Antibody variants against a UbiC transcription regulator-associated domain protein

The target is a UbiC transcription regulator-associated domain protein, possibly a single domain of it. The site combines hydrophobic and charged residues on its strands with neighboring loops and a short helical stretch. The binder is an antibody Fv.

Target sequence: MISFDKINPTSEIQSALNLSTSDSVFKLVRLRYVDTAPIVEVTTYIPTKLVPDLNKIDFSQASLYDELRKRNLPVTHVTRKLEVKKASSTISKTLKIKENDPVFYFHSYGDTKKDQKIEYSIATYRGDLNSFIIDLNIN

Starting design: VH: QVQLVQSGAEVKKPGASVKVSCKASGYTFFINLAHWVRQAPGQGLEWMGYILMNNGDTKYNEKFKGKATMTSDTSASTAYMELSSLRSDDTAVYYCARDGLFFAQGFAYWGQGTTVTVSS VL: DIVMTQSPSTLSASVGDRVTITCKASQSIGNKLAWYQQKPGKAPKLLISDVALLASGVPSRFSGSGSGTEFTLTISSLQPDDFATYFCQQLKKSPYTFGQGTKLEIK

A model of the two together, with the target as the first chain:
């Protein structure tokens, strides 16, 4: 876990989670390594009003999905969007790549039961370490 | 949906070598990292190491350093593992495996396994 | 190396039972734990990642919990298809070690 913060949502986060400017979100940033090499950064936004006690959890030791399930807010449906983008200065430092290097940028929109938005995540993968394989049968 | 297809079963004599292949096919996105896992007859699973396909970087479980050599052919989406100086206790099923997407960790994709039998 | 110890080594149960398999790590692994199911002659199948995240296509009767050094896999209502061997794996630090396995036998 890199960080866990409470922030005011940007317009992107508001739209993804169906929130207003008066709402707040928890922002959880986690970095996955293969040994010492960082390979993906995941930023997760959760509405604070749905889980006000989430800031008491040590996510270096606990599963986010388990904590949501315990609170009767299991993520049951996810929509994902893949983009290719240039690394920002922040992401480039985090992933140990050059600014403007290509990254895979996954948006994930998680719903709980009753179509309630509970999770918005951005996963940023190094473009030089990952591939997307398409192998189709034509017919 | 990724399919990992491994080369067929091998019967070898002690002292020989064997090279197992693992080809990824199907449509998916994943980290370009291939793991190898051993299972001796009637035994549990042992992680042998990984190779990062794009640049050939490897990490070996010390138990298999010198025994196993991992290589890759990125243009063919194929990982290889060569076992040298085979002994009877190298008899096992050898699996290739790959991680799932995003932060979630775990070997989401497995090859069917390659049985290597070492007998005189 | 981080040692993963499963218990019990063998478990017999009837269809409909609730079963629990435990996995203990020799040092903290945070939430870096996966569970696998393996049937005879088949490759392992990922059931659960990150302690509690069900893999695609895994029935909701499977669940995981725990943190740090102690973890559980629970099957809430055992089905005939659940006869298999189950393995935990830590993914915190290489070598990415597996537990010894738990063989689930159905009466």
């Amino acid at each position: 876990m890199i960080s866990f913060d409470k922030i005011n949502p940007t317009s992107e986060i508001q739209s993804a989670l169906n929130l207003s400017t008066s709402d707040s979100v928890f922002k959880l940033v986690r970095l996955r390594y293969v040994d010492t090499a960082p390979i993906v950064e995941v930023t997760t936004y959760i509405p604070t009003k749905l889980v006000p006690d989430l800031n008491k959890i040590d996510f270096s030791q606990a599963s986010l999905y388990d904590e949501l399930r315990k609170r009767n807010l299991p993520v049951t449906h996810v929509t994902r969007k893949l983009e290719v983008k240039k690394a920002s200065s922040t992401i480039s430092k985090t992933l140990k790549i050059k600014e403007n290097d290509p990254v895979f940028y996954f948006h994930s929109y998680g719903d709980t039961k009753k179509d309630q938005k509970i999770e918005y995540s951005i996963a940023t993968y190094r473009g030089d370490l990952n591939s997307f394989i398409i192998d189709l049968n034509i017919n | 949906q990724v399919q990992l297809v491994q080369s067929g079963a091998e019967v070898k004599k002690p002292g020989a070598s064997v090279k197992v292949s693992c080809k990824a096919s199907g449509y998916t996105f994943f980290i370009n990292l291939a793991h190898w896992v051993r299972q001796a007859p009637g035994q549990g699973l042992e992680w042998m190491g990984y190779i990062l396909m794009n640049n050939g970087d490897t990490k070996y479980n010390e138990k298999f350093k010198g025994k196993a050599t991992m290589t890759s052919d990125t243009s063919a989406s194929t990982a290889y593992m060569e076992l040298s100086s085979l002994r009877s206790d190298d008899t096992a099923v050898y699996y290739c495996a790959r991680d799932g997407l995003f932060f979630a960790q775990g070997f989401a994709y497995w090859g069917q396994g390659t049985t290597v039998t070492v007998s005189s | 190396d981080i040692v993963m110890t499963q218990s019990p080594s063998t478990l017999s149960a009837s269809v409909g039972d609730r079963v629990t398999i435990t996995c203990k790590a020799s040092q903290s692994i945070g939430n870096k734990l996966a569970w696998y199911q393996q049937k005879p002659g088949k490759a392992p199948k990922l059931l659960i990642s990150d302690v509690a995240l069900l893999a695609s296509g895994v029935p909701s009767r499977f669940s995981g919990s725990g943190s740090g050094t102690e973890f559980t896999l629970t099957i809430s209502s055992l089905q005939p298809d659940d006869f298999a061997t189950y393995f935990c794996q830590q993914l915190k630090k290489s070598p990415y070690t597996f537990g010894q396995g738990t063989k689930l036998e159905i009466k």

Every structure here, and every verdict on whether binding rises, falls or holds, is computed rather than measured. Binder residues carry H: or L: for the heavy or light chain, target residues have no prefix, and numbering is sequential along each chain. Each design is compared with the baseline, the best design so far.

At the start, CDR-H1 pairs its backbone with the target strand around Ser131 and Ile133. CDR-H2 lies by Val34 and Leu129, CDR-H3 reaches Arg32, Phe106 and Tyr125, and CDR-L2 meets the helix at Tyr65.

1. What happens when two tyrosines are replaced together, through H:Y50K and L:Y96P? Prediction: The design comes out behind. In the baseline, H:Tyr50 of CDR-H2 rests on Val34 and hydrogen-bonds to Asp35, while L:Tyr96 of CDR-L3 only grazes both. The variant cannot be placed reliably on the target, so its contacts are unknown. Lost ring packing or a loop distorted by proline could be responsible.

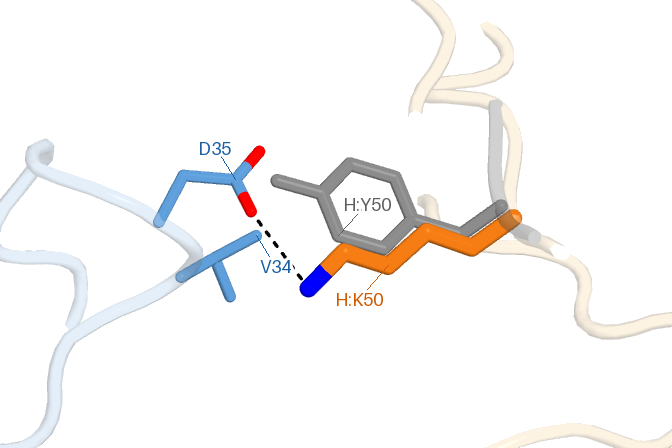
H:Y50K is shown by Val34 and Asp35, with the old side chain gray, the new one orange and target residues blue. These views use one predicted model apiece and draw its polar contacts as dashes; the description keeps to bonds found in a majority of the models.

2. How does H:Q105F, an aromatic ring in place of an amide in CDR-H3, fare? Prediction: It comes out level, and the baseline stays. Both side chains lie against Arg32. The backbone of nearby H:Phe103 gains a hydrogen bond to that arginine, with no evident benefit.

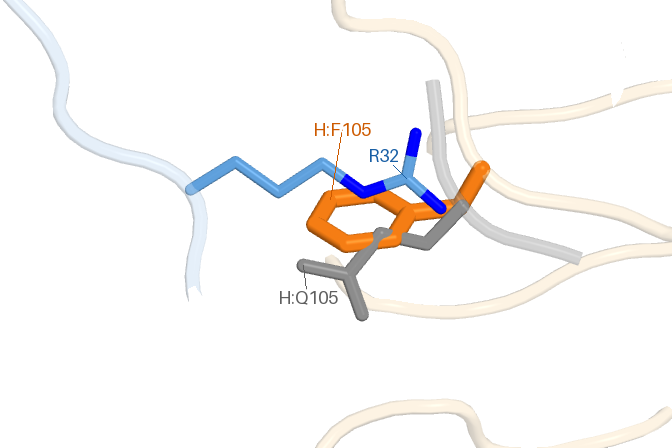
H:Q105F is shown beside Arg32.

3. What follows from pairing H:L52W in CDR-H2 with L:N31D in CDR-L1? Prediction: The pair comes out ahead and becomes the baseline. H:Trp52 keeps the leucine's contact with Leu129 and also reaches Val34, plausibly covering more hydrophobic surface. L:Asp31 settles against Ser63, where asparagine only skims the stretch from Phe59 to Ser63. CDR-H1 also gains backbone pairing with Asp135. Neither replacement can be credited alone.

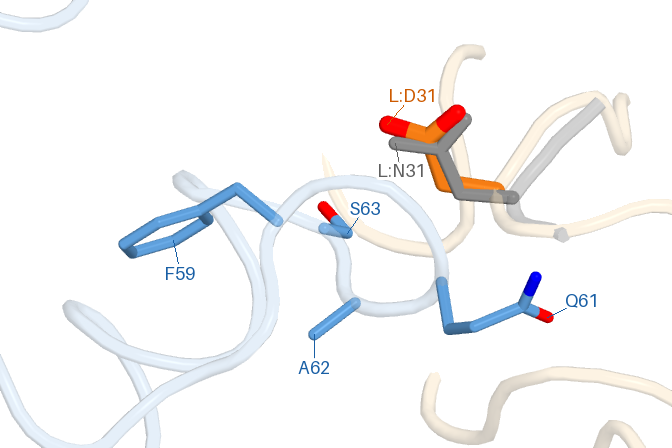
L:N31D is shown with Phe59, Gln61, Ala62 and Ser63.

4. Suppose H:Q105F returns, now with L:K32E in CDR-L1: where does the design land? Prediction: It comes out ahead, and both replacements are carried forward. H:Phe105 touches Tyr33 and Ile39 as well as the glutamine's partner, Arg32. L:Lys32 has no stable contact and L:Glu32 only brushes Arg32, but neighboring L:Asp31 gains a salt bridge to that arginine. A more negative loop may suit this positive patch, though the two effects are not separated.

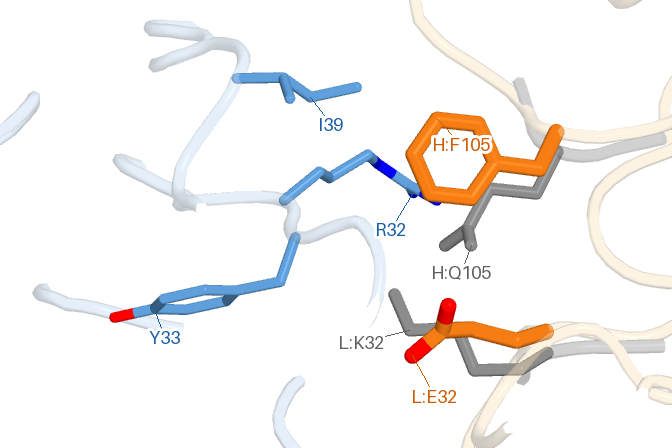
H:Q105F and L:K32E are shown with Arg32, Tyr33 and Ile39.

5. What if H:G26L in CDR-H1 accompanies the reversal H:F105Q? Prediction: The result is level, so neither is kept. H:Leu26, like glycine, bonds to Asp135 through its backbone, although its neighbors lose their packing against Asp135 and Leu136. H:Gln105 gives up Tyr33 and Ile39 and scarcely reaches Arg32. This suggests that the phenylalanine's extra contacts are not essential.

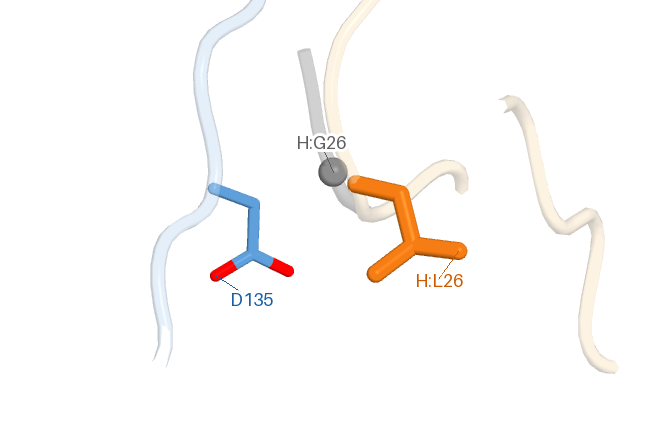
H:G26L is shown next to Asp135.

6. How do two larger side chains, H:G26R in CDR-H1 and H:F103W in CDR-H3, compare with the baseline? Prediction: They finish about even with it and are set aside. H:Arg26 preserves the backbone pairing with Asp135. H:Phe103 lies against Val42 and Ser121 and bonds through its backbone to Arg32, whereas tryptophan packs and hydrogen-bonds with Tyr65. One set of contacts seems to substitute for the other.

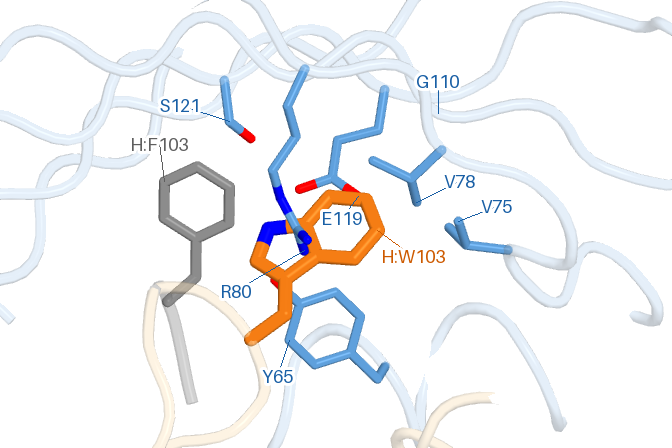
H:F103W is shown among target residues including Tyr65, Arg80 and Ser121.

7. Does reversing a charge at the base of CDR-H3, with H:R98E, matter? Prediction: The design comes out level, leaving the baseline in place. Neither arginine nor glutamate makes a lasting contact with the target, which may explain the tolerance. Some packing shifts within CDR-H1, where H:Phe30 takes over Tyr125 and Asn130 from H:Phe29.

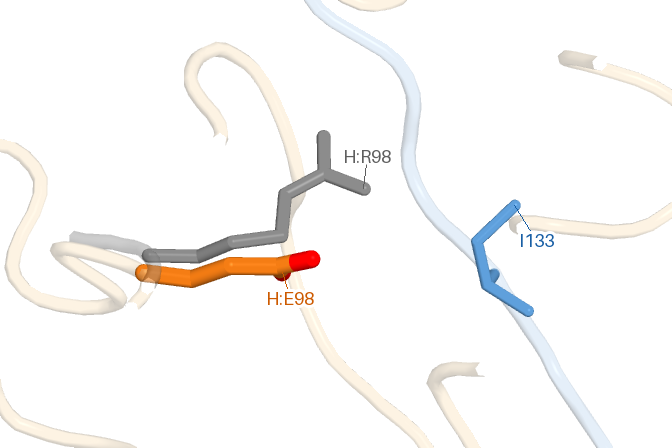
H:R98E is shown with Ile133.

8. What do two phenylalanines do, introduced by H:Y50F in CDR-H2 and L:L53F in CDR-L2? Prediction: The ranking is essentially unchanged, and neither is adopted. Lacking the hydroxyl, H:Phe50 keeps Val34 but loses Asp35, as does L:Ser94. L:Phe53 retains the leucine's contact with Tyr65 and adds Val75. Either the hydrogen bonds to Asp35 contribute little, or the added packing offsets their loss.

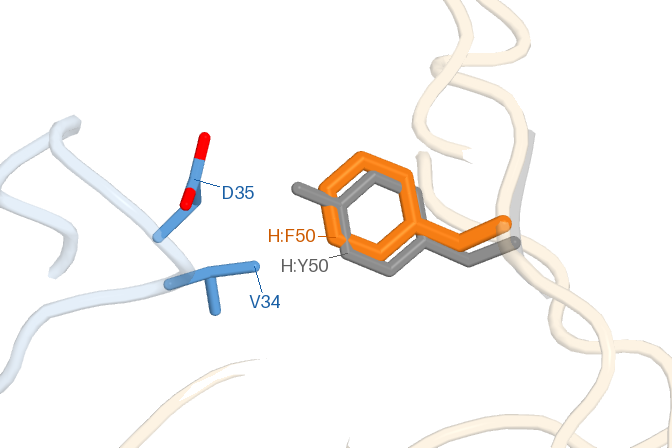
H:Y50F is shown with Val34 and Asp35.

9. Where do H:W52R in CDR-H2 and H:F103L in CDR-H3 leave the design? Prediction: It comes out behind the baseline. Tryptophan spans Val34, Ile39 and Leu129, while arginine keeps only Leu129, and H:Tyr50 and L:Ser94 lose contacts with Asp35. H:Leu103 still meets Val42, trading Ser121 and a backbone bond to Arg32 for packing against Arg30 and Arg32. A charge on the hydrophobic patch is a plausible cost, but the leucine may share the blame.

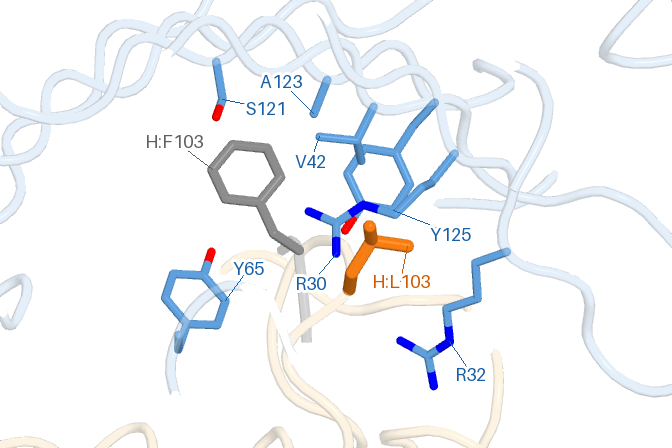
H:F103L is shown among target residues including Arg30, Arg32, Val42 and Ser121.

10. What comes of changing CDR-L2 with both L:D50V and L:A52Y? Prediction: This pair comes out behind. L:Asp50 offers a salt bridge to Arg32 and a backbone hydrogen bond to Ser63, and valine keeps neither. L:Tyr52 lies against Ser63 and Asp66, where alanine meets Tyr65 and Asp66. CDR-L1 also loses its hold on Arg32, Gln61 and Ser63. H:Asp99 gains a salt bridge to Arg32, apparently too little to make up for the disturbed polar network.

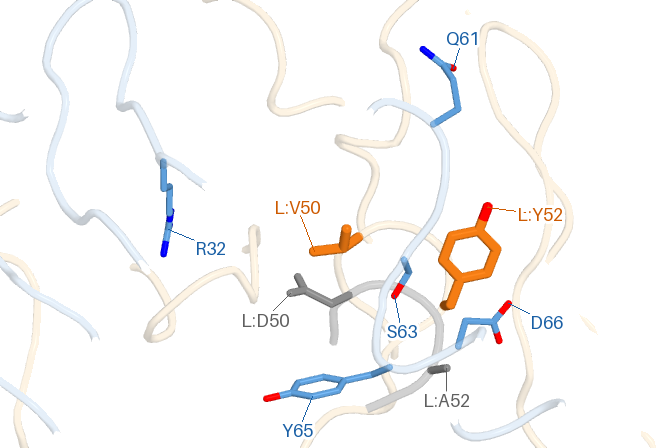
L:D50V and L:A52Y are shown with Arg32, Gln61, Ser63, Tyr65 and Asp66.

11. How does the design respond to H:F29M in CDR-H1 together with L:A52G in CDR-L2? Prediction: It holds level, and the baseline stands. Flexible, hydrophobic methionine keeps the ring's contacts with Phe104, Phe106, Asn130 and Phe132, while H:Leu101 picks up the one it drops, Tyr125. L:Gly52 hardly reaches the alanine's partners, Tyr65 and Asp66, but L:Ser63 gains contact with Arg69. Other residues seem able to compensate.

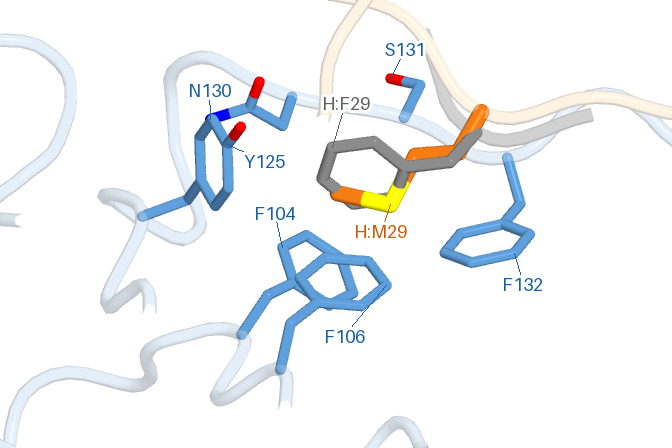
H:F29M is shown with Phe104, Phe106, Tyr125, Asn130, Ser131 and Phe132.

12. What is the effect of H:F102I in CDR-H3 combined with L:L53R in CDR-L2? Prediction: The combination comes out level and is not kept. Isoleucine preserves the phenylalanine's contacts with Phe106 and Tyr125, including the backbone bond, but loses Arg80. L:Arg53 lies against Tyr65 as leucine does and adds a hydrogen bond to it, yet brings positive charge close to Arg80. These gains and costs may cancel.

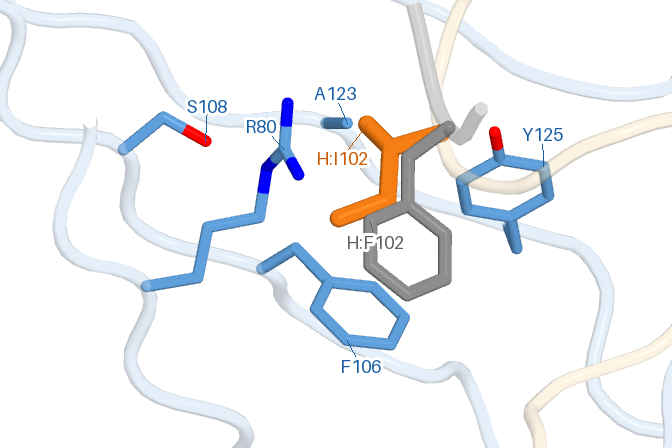
H:F102I is shown among target residues including Arg80, Phe106 and Tyr125.

13. What if H:F29A alone reduces a CDR-H1 side chain to a methyl group? Prediction: The design comes out ahead and becomes the baseline. Alanine keeps Phe132 but gives up Phe104, Phe106, Tyr125 and Asn130. Elsewhere, H:Gly26 adds a backbone hydrogen bond to Asp135 and L:Asp31 gains a salt bridge to Arg30, while H:Ser25 and H:Tyr27 lose some packing. The local contacts do not explain the gain, though a smaller residue may let the loop sit more easily.

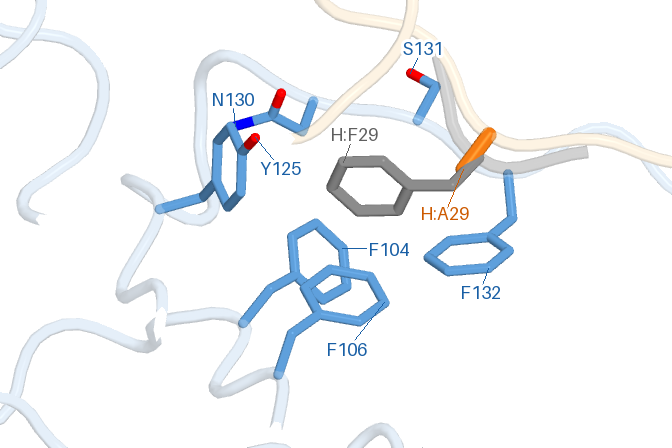
H:F29A is shown with Phe104, Phe106, Tyr125, Asn130, Ser131 and Phe132.

14. How does CDR-L2 take the single replacement L:D50P? Prediction: Proline comes out behind aspartate. Both touch Tyr65, but the backbone hydrogen bond to Ser63 disappears, along with the salt bridge from L:Asp31 to Arg30. Proline removes a negative charge, has no backbone NH and restricts the loop's shape, any of which could matter here.

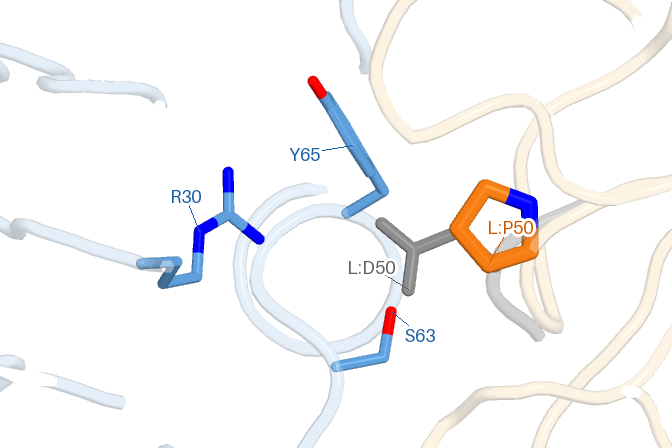
L:D50P is shown with Arg30, Ser63 and Tyr65.

15. What about H:Y27P in CDR-H1 alongside L:V51P in CDR-L2? Prediction: Together they come out behind. H:Tyr27 rests on Ile134, whereas proline only skims Ile133 to Asp135. L:Pro51 keeps the valine's contact with Ser63 but loses Asp66. The hydrogen bonds from L:Ser65 to Asp66 and Arg69 also go, as does the bridge from L:Asp31 to Arg30. Either proline could be unsettling its loop.

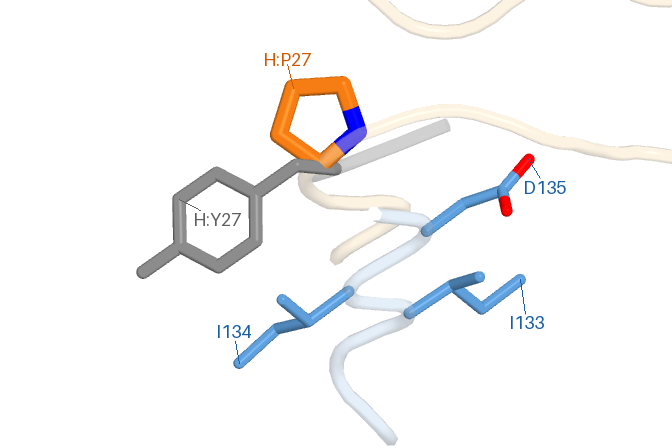
H:Y27P is shown with Ile133, Ile134 and Asp135.

The best overall is design 13, which carries H:F29A, H:L52W, H:Q105F, L:N31D and L:K32E. It comes out far ahead of the start in the prediction, and its interface is modelled with moderate confidence.

Final design: VH: QVQLVQSGAEVKKPGASVKVSCKASGYTAFINLAHWVRQAPGQGLEWMGYIWMNNGDTKYNEKFKGKATMTSDTSASTAYMELSSLRSDDTAVYYCARDGLFFAFGFAYWGQGTTVTVSS VL: DIVMTQSPSTLSASVGDRVTITCKASQSIGDELAWYQQKPGKAPKLLISDVALLASGVPSRFSGSGSGTEFTLTISSLQPDDFATYFCQQLKKSPYTFGQGTKLEIK

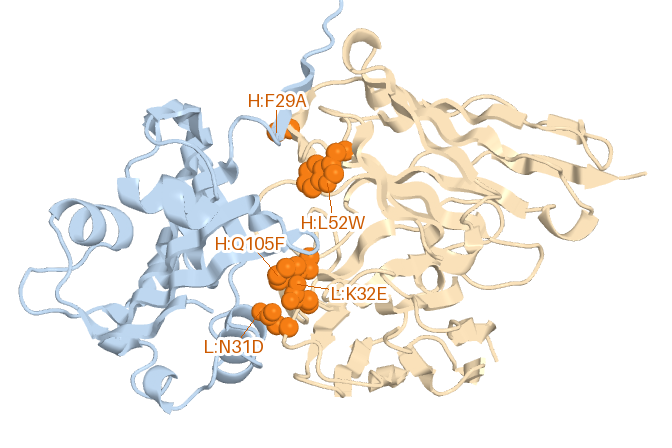
The final complex is shown with the target pale blue, the binder pale orange and side chains that differ from the start as orange spheres.

What, then, does this target want from a binder? The predictions favor a CDR-H1 whose backbone pairs with Leu129, Ser131, Ile133 and Asp135, with small H:Ala29 preferred to phenylalanine. They also favor aromatic cover for the hydrophobic patch of Val34, Ile39 and Leu129, supplied by H:Tyr50 and H:Trp52, although neither position is tested alone. In CDR-H3, hydrophobic H:Leu101, H:Phe102 and H:Phe103 cover Phe106, Tyr125 and Val42, with some apparent freedom in the shape of the latter two. H:Phe105 rests on Arg32 but seems less critical.

On the light chain, the favored designs place acidic residues, L:Asp31, L:Glu32 and L:Asp50, toward Arg30 and Arg32, while CDR-L2 lies close against Ser63, Tyr65 and Asp66. The clearest thing to avoid is proline in place of L:Asp50. Paired replacements also caution against positive residues in place of H:Tyr50 or H:Trp52, against L:D50V with L:A52Y, and against the other loop prolines tried.